# Swapping side chains on a minibinder against ribosomal protein bS20

A methionine sits between a lysine and an arginine on one helical face of bS20, a greasy spot in strongly basic surroundings. This protein from the small subunit of the bacterial ribosome was the target for a 94-residue minibinder.

Target sequence: MPNIKSAIKRVKTSNERNAQNATVKSSMRTAVKKAEAAASNGAENAKELTNDAIRQLDKAAQKGLIHKNAASRQKSRLMKKAN

Starting binder: NPLSDKIVDDVPMRLLDIEMKVANIAKNPAAAIAEGAPGGSPAAARAIIRLKKAEAEKLLDTVQSLTDVKNKVNRDPAIDDTKDVISEIDRILQ

In silico complex, binder last:
Amino acid sequence: MPNIKSAIKRVKTSNERNAQNATVKSSMRTAVKKAEAAASNGAENAKELTNDAIRQLDKAAQKGLIHKNAASRQKSRLMKKAN
Amino acid sequence: NPLSDKIVDDVPMRLLDIEMKVANIAKNPAAAIAEGAPGGSPAAARAIIRLKKAEAEKLLDTVQSLTDVKNKVNRDPAIDDTKDVISEIDRILQ
């Protein structure tokens, strides 16, 4: 016996998760771009923006949205540039 | 040379974009439609992933040809990172 209400809820929950993953990827990309720009311009908040980008790269990698090697490359580059 | 420096400086974001698109398409072939595929078939998705590999190969050739960059410290890691991305895409295409 199919449980139509449970099936509807599972589809809704899956769609919400897909939208959250798209937001995580978009936010991560923006954070990396901000940190890059701040470090290149010598902004005083470059270290803060770099730390935020690192957190978001790690989050995206843990969710499987980018490979861990991609996260590691980006983190290493950003840390060098901020220092 | 400011133009060569900009090309090298842009490599990390270009690689991140390539890697994100390849990972998404490998996981969900229908995502290839956003990248120009005529449909979401596995064959169409792999064709788009091969195009992303070709983009990375062209980037590698471009960066390797630059001899007048102000900050050579950024060029060599950019070359190594681009080679790594190409290898990762090859593993996906196996």
């Amino acid at each position: 016996m199919p449980n139509i209400k449970s099936a509807i809820k599972r589809v809704k929950t899956s769609n919400e998760r897909n939208a959250q993953n798209a937001t995580v990827k978009s936010s991560m990309r923006t954070a990396v771009k901000k940190a890059e720009a701040a470090a290149s311009n010598g902004a005083e908040n470059a270290k803060e923006l770099t730390n935020d980008a690192i957190r978001q790269l790690d989050k995206a990698a843990q969710k499987g949205l980018i490979h861990k090697n991609a996260a590691s490359r980006q983190k290493s580059r950003l840390m060098k540039k901020a220092n | 040379n400011p133009l060569s420096d900009k090309i090298v400086d842009d490599v990390p974001m270009r690689l991140l974009d390539i890697e994100m698109k390849v990972a998404n398409i490998a996981k969900n072939p229908a995502a290839a439609i956003a990248e120009g595929a005529p449909g979401g078939s596995p064959a169409a998705a792999r064709a788009i992933i091969r195009l992303k590999k070709a983009e990375a190969e062209k980037l590698l050739d471009t960066v390797q040809s630059l001899t007048d960059v102000k900050n050579k410290v950024n060029r060599d890691p950019a070359i190594d990172d681009t080679k790594d991305v190409i290898s990762e895409i090859d593993r996906i295409l196996q």

Every structure below, and every gain, loss or tie, was a computational estimate rather than a measurement. Each design was made from the running best and compared with it. The starting binder had no reliable docked pose.

## M13K/M20I

Two methionines in binder helix 1, neither with assignable contacts, became lysine and isoleucine. The pair was predicted to be deleterious. Placement stayed uncertain, so contacts offered no explanation.

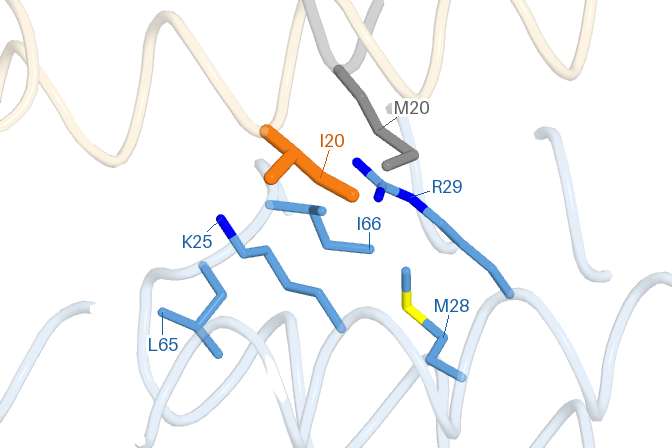
M20I near target K25, M28, R29 and I66, with the old side chain gray, the new one orange and target residues blue. Only one of the repeated predictions is pictured each time, with dashes for its possible hydrogen bonds; the text counts only contacts that most of the models share.

## A23K/E88K

Lysines replaced A23 in binder helix 1 and E88 in helix 4, both without known partners. This was expected to hurt. No dependable pose emerged, though extra positive charge may have been a poor match for so basic a target.

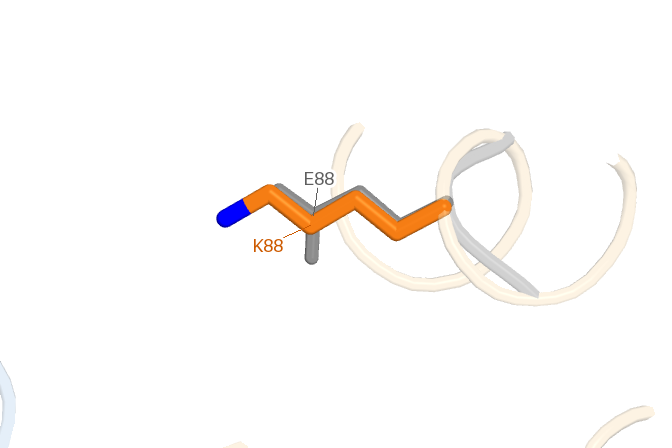
E88K, with the old binder laid onto the new pose and no target residue near enough to draw.

## L16Q

Binder L16, in helix 1 and still without defined contacts, became a polar glutamine. The prediction was deleterious, with no settled interface to show why.

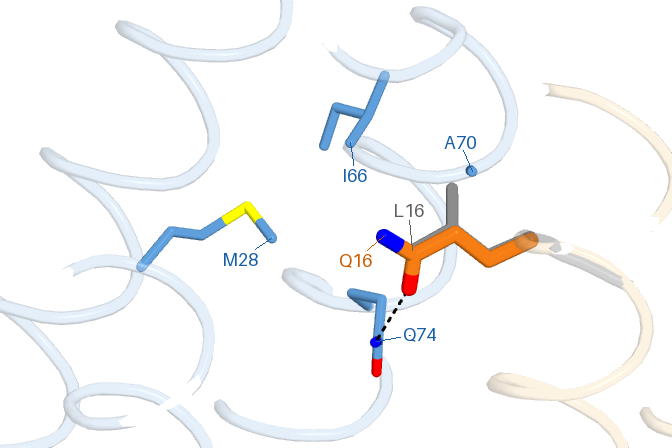
L16Q near target M28, I66, A70 and Q74, with the old binder laid onto the new pose.

## D17Y

Next door, binder D17 had no established partner either. Trading its carboxylate for a tyrosine ring was expected to hurt, and the docking remained unresolved.

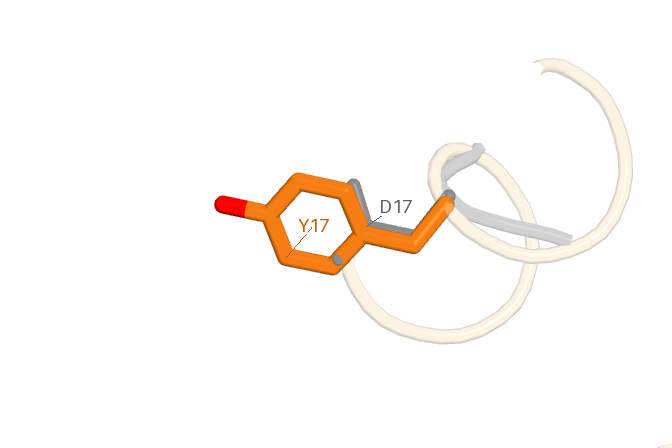
D17Y, with the old binder laid onto the new pose and no target residue within drawing range.

## V85L

This swap enlarged a hydrophobic side chain in binder helix 4 whose contacts were unknown. It was predicted to be deleterious, again without a pose firm enough to interpret.

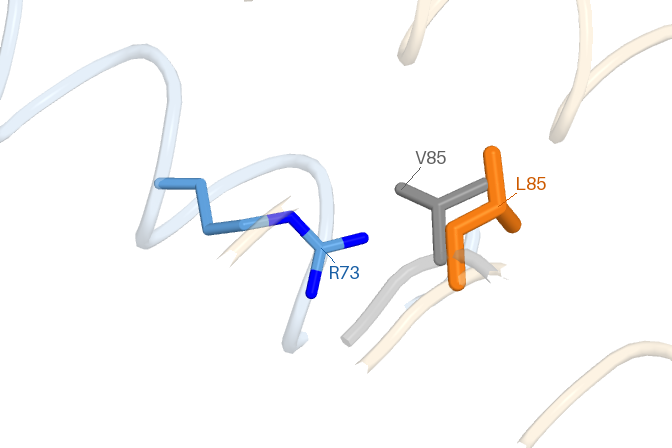
V85L beside target R73.

## A23V

Binder A23, with no assignable contacts, became valine. The swap was predicted to be beneficial, and the design became the running best. The binder now had a credible pose, with V23 grazing the target loop at G64, L65 and H67. A little more hydrophobic bulk may have helped seat helix 1, although such light contact hardly explained the whole change.

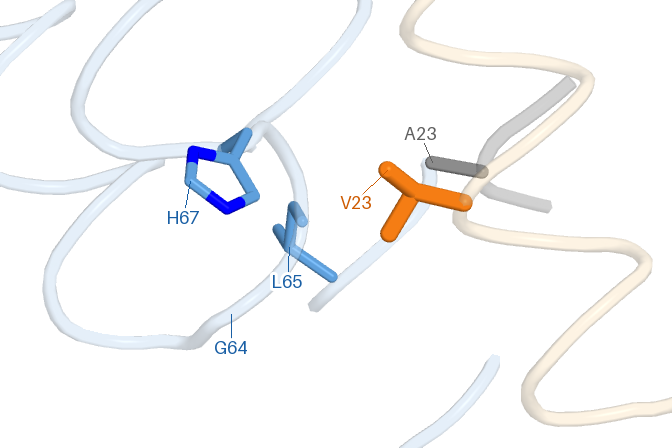
A23V against target G64, L65 and H67.

## M13E/L16H

In that pose, binder M13 rested on target R29, V32 and K33, and binder L16 on target M28, I66 and Q74. Replacing them with glutamate and histidine was expected to hurt badly. The defined pose vanished, probably through lost hydrophobic packing, though neither swap could be blamed alone.

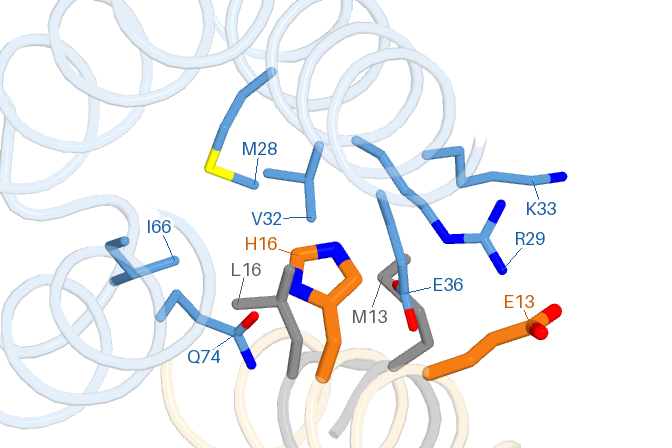
M13E/L16H laid onto the earlier pose, near target M28, R29, V32, K33, I66 and Q74.

## M20D/E88T

Binder M20 lay against target K25, M28 and I66, while binder E88 formed a salt bridge with target R73. Aspartate and threonine in their places were predicted to be strongly deleterious. The binder no longer docked convincingly, plausibly because it gave up a nonpolar contact and a charge pair together.

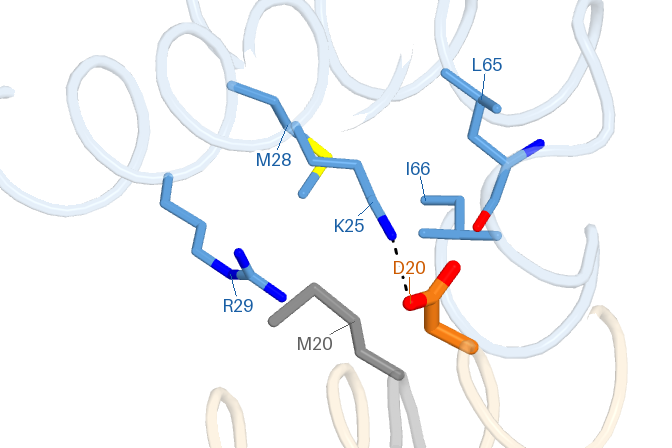
M20D among target K25, M28, R29, L65 and I66.

## E19D

Binder E19, in helix 1, touched target A70 and paired with target R73. Shortening it by one carbon was expected to help greatly, and the swap was carried forward.

D19 nestled against target I66, H67 and A70 and hydrogen-bonded to the H67 backbone. Binder V23 gained packing on target I66, while binder L16 lost it on target Q74. The shorter acid seemed to let the helix settle against the loop.

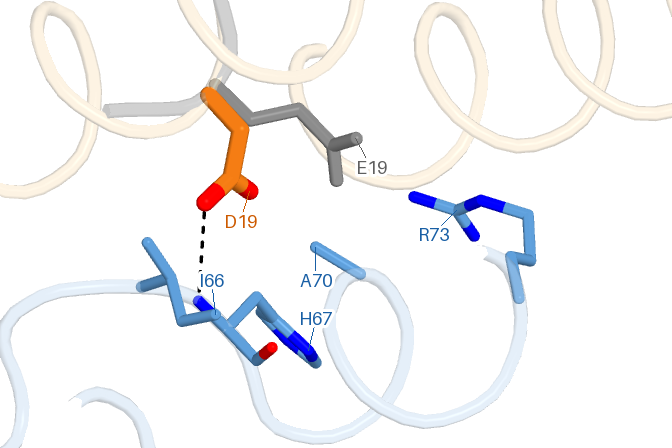
E19D beside target I66, H67, A70 and R73.

## P77D

Binder P77, in helix 4, had no consistent contact with the target. An aspartate there was predicted to be neutral and was not kept. It only brushed target K80, suggesting that a complementary charge at the fringe was worth little.

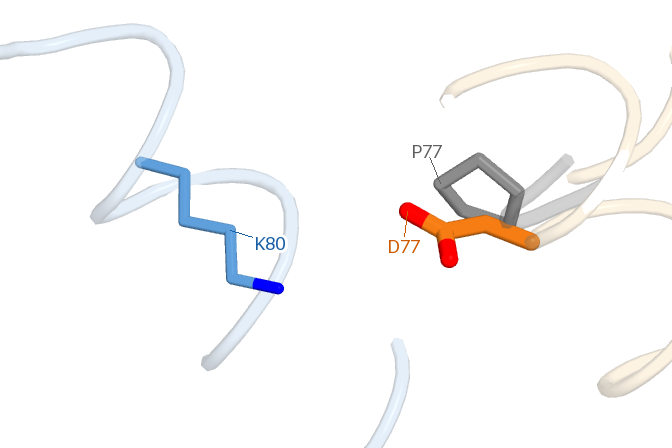
P77D near target K80.

## M20T/N24R

In the running best, binder M20 spanned target K25, M28, R29 and I66, and binder N24, a turn along, skimmed target K25. The change to threonine and arginine was expected to hurt severely. T20 reached only K25, and R24 put a positive charge beside that same lysine. Lost packing and repulsion could both have contributed.

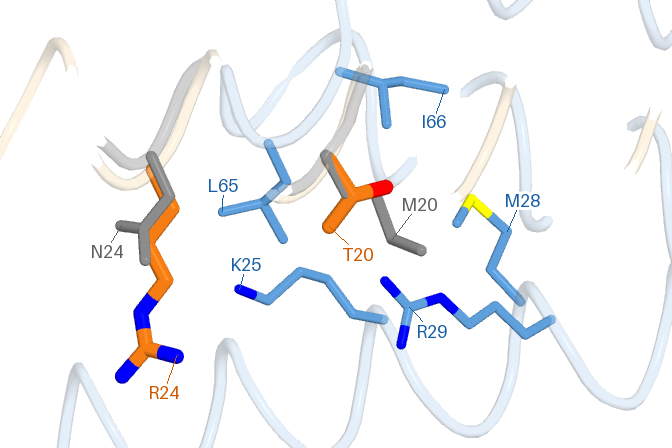
M20T/N24R near target K25, M28, R29 and I66.

## M20I

Here binder M20, with those same partners, changed alone to isoleucine. The swap was predicted to be deleterious. I20 kept only target M28, so hydrophobicity was apparently not enough. Methionine's long, flexible chain probably covered ground that a shorter, branched one could not.

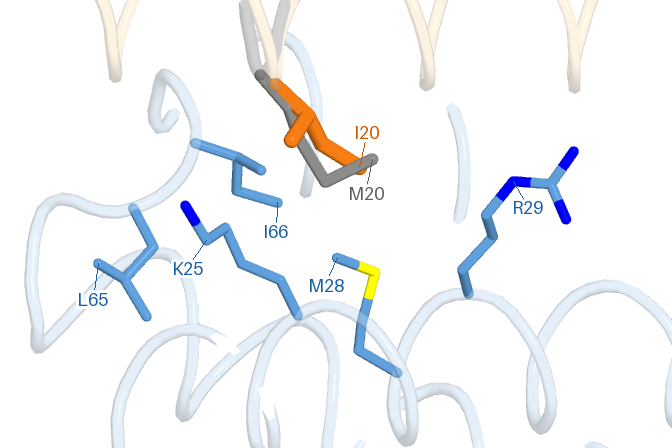
M20I facing target K25, M28, R29, L65 and I66.

## D19L/E88R

Binder D19 held the target loop around H67, while binder E88 hydrogen-bonded to target N69 and paired with target R73. Putting leucine and arginine in their places was predicted to be highly deleterious, and no trustworthy pose survived. Leucine could not make the side-chain hydrogen bond and arginine likely repelled R73, but the effects were not separated.

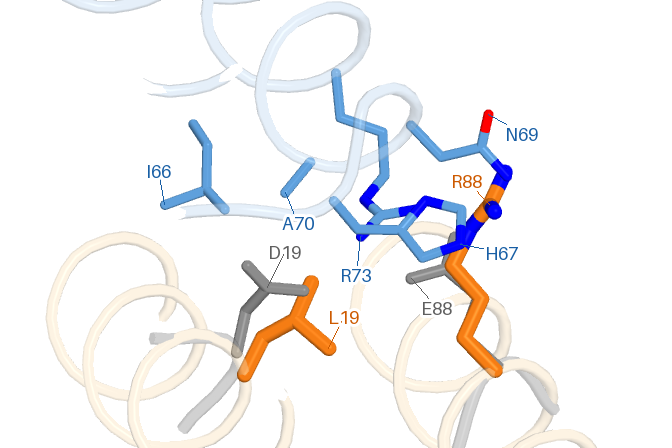
D19L/E88R laid onto the earlier pose, near target I66, H67, N69, A70 and R73.

## D19E/Q64E

Binder D19, tucked against target I66, H67 and A70, went back to glutamate, and binder Q64, which made no lasting target contact from helix 3, became glutamate too. Together they were expected to hurt considerably. E19 returned to target A70 and R73 and left the loop, while E64 found no steady partner. Given the earlier E19D result, position 19 was the likelier cause.

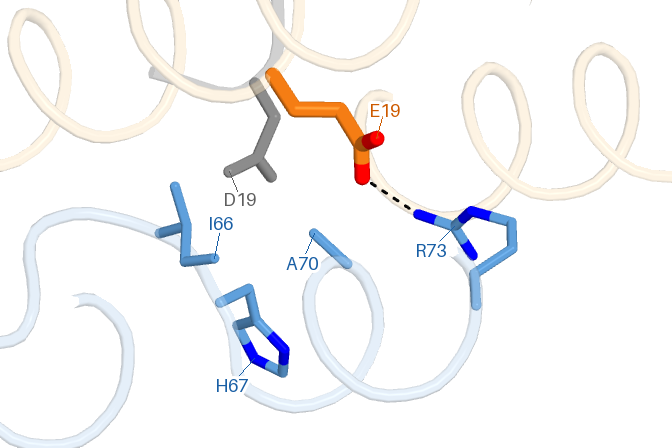
D19E beside target I66, H67, A70 and R73.

## P12G/E88D

Binder P12, in helix 1, leaned on target R77 and hydrogen-bonded through its backbone to target Q74. Binder E88 engaged target N69 and R73. Glycine and aspartate were predicted to be strongly beneficial, giving a new running best.

G12 kept the Q74 bond and D88 the R73 salt bridge, but the R77 and N69 contacts went. Binder D9 gained a hydrogen bond to target S40 and packed against target E36 despite their like charges. Binder L16 and D19 left target I66, and D19 lost its H67 backbone bond. Removing the proline ring may have let helix 1 shift, though neither swap was tested alone.

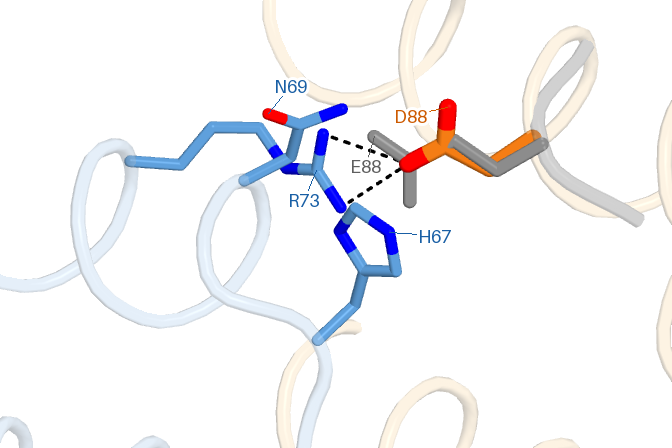
E88D near target H67, N69 and R73.

## G12P/P77Q

Binder G12, bonded through its backbone to target Q74, reverted to proline, and binder P77, just touching target K80, became glutamine. The combination was expected to hurt a great deal. P12 rested on target R77 again, binder Q77 made only glancing contacts, and binder D9 lost target E36 and S40. Since D88 was still present, this pointed toward glycine as important, without ruling out harm from P77Q.

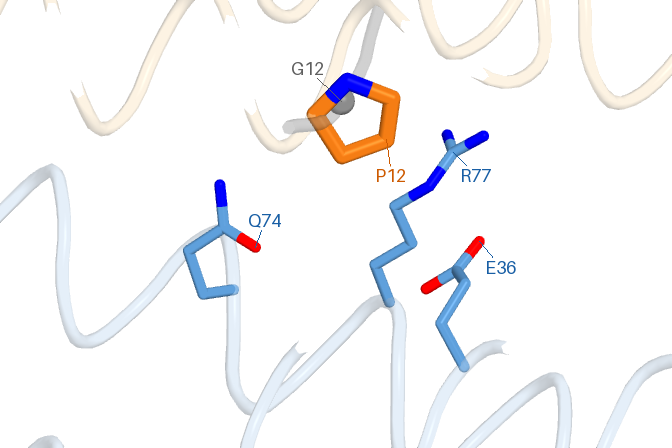
G12P near target E36, Q74 and R77.

## L16I

Binder L16 now sat among target M28, R29, V32 and Q74. Its isomer isoleucine was predicted to be markedly deleterious. I16 retained only Q74, and the binder lost its G12 bond to target Q74, its D9 bond to target S40 and its D19 salt bridge with target R73. New contacts, including a restored bond from D19 to the target H67 backbone, did not compensate. Branching next to the backbone probably fitted this patch poorly.

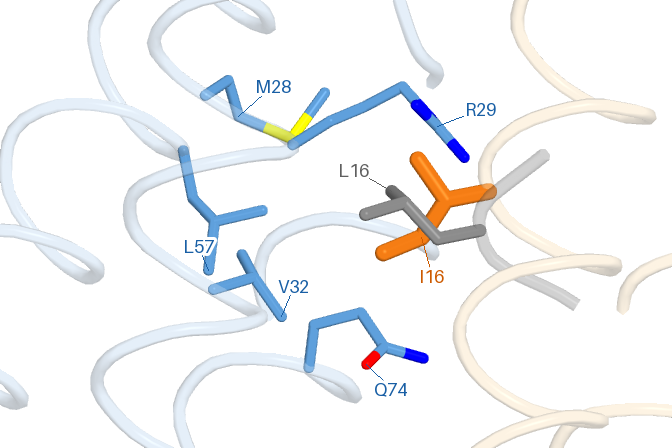
L16I among target M28, R29, V32, L57 and Q74.

## What this target wants from a binder

The overall best design carried P12G/E19D/A23V/E88D. It had a confidently modelled interface and was predicted to be far better than the start.

Final binder: NPLSDKIVDDVGMRLLDIDMKVVNIAKNPAAAIAEGAPGGSPAAARAIIRLKKAEAEKLLDTVQSLTDVKNKVNRDPAIDDTKDVISDIDRILQ

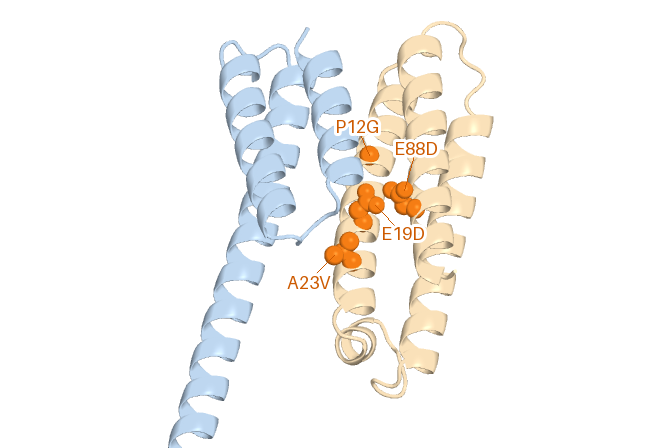
The whole final complex, with the target pale blue, the binder pale orange and the changed side chains as orange spheres.

The predictions favored a hydrophobic stripe on binder helix 1, with M13, L16 and M20 covering target M28, V32, I66 and the stems of nearby lysines and arginines. Shape mattered, since leucine at 16 and methionine at 20 each beat isoleucine. The case for M13 was weaker because it was only changed in pairs. Valine was preferred over alanine at 23, though it was not among the final contacts, and glycine seemed best at 12, where the backbone bonded to target Q74.

Around that stripe, the models favored acids facing the target's basic residues. Binder D19 and D88 paired with target R73, which binder D81 and D84 also touched. Binder D17 paired with target R29 and binder D9 with target K81, while binder K27 hydrogen-bonded to the target G64 backbone. The preference for aspartate over glutamate was clear at 19, but was never isolated at 88.

The predictions argued against polar or beta-branched residues in the stripe and, on the evidence of paired swaps only, against proline at 12 and positive charges facing target K25 or R73.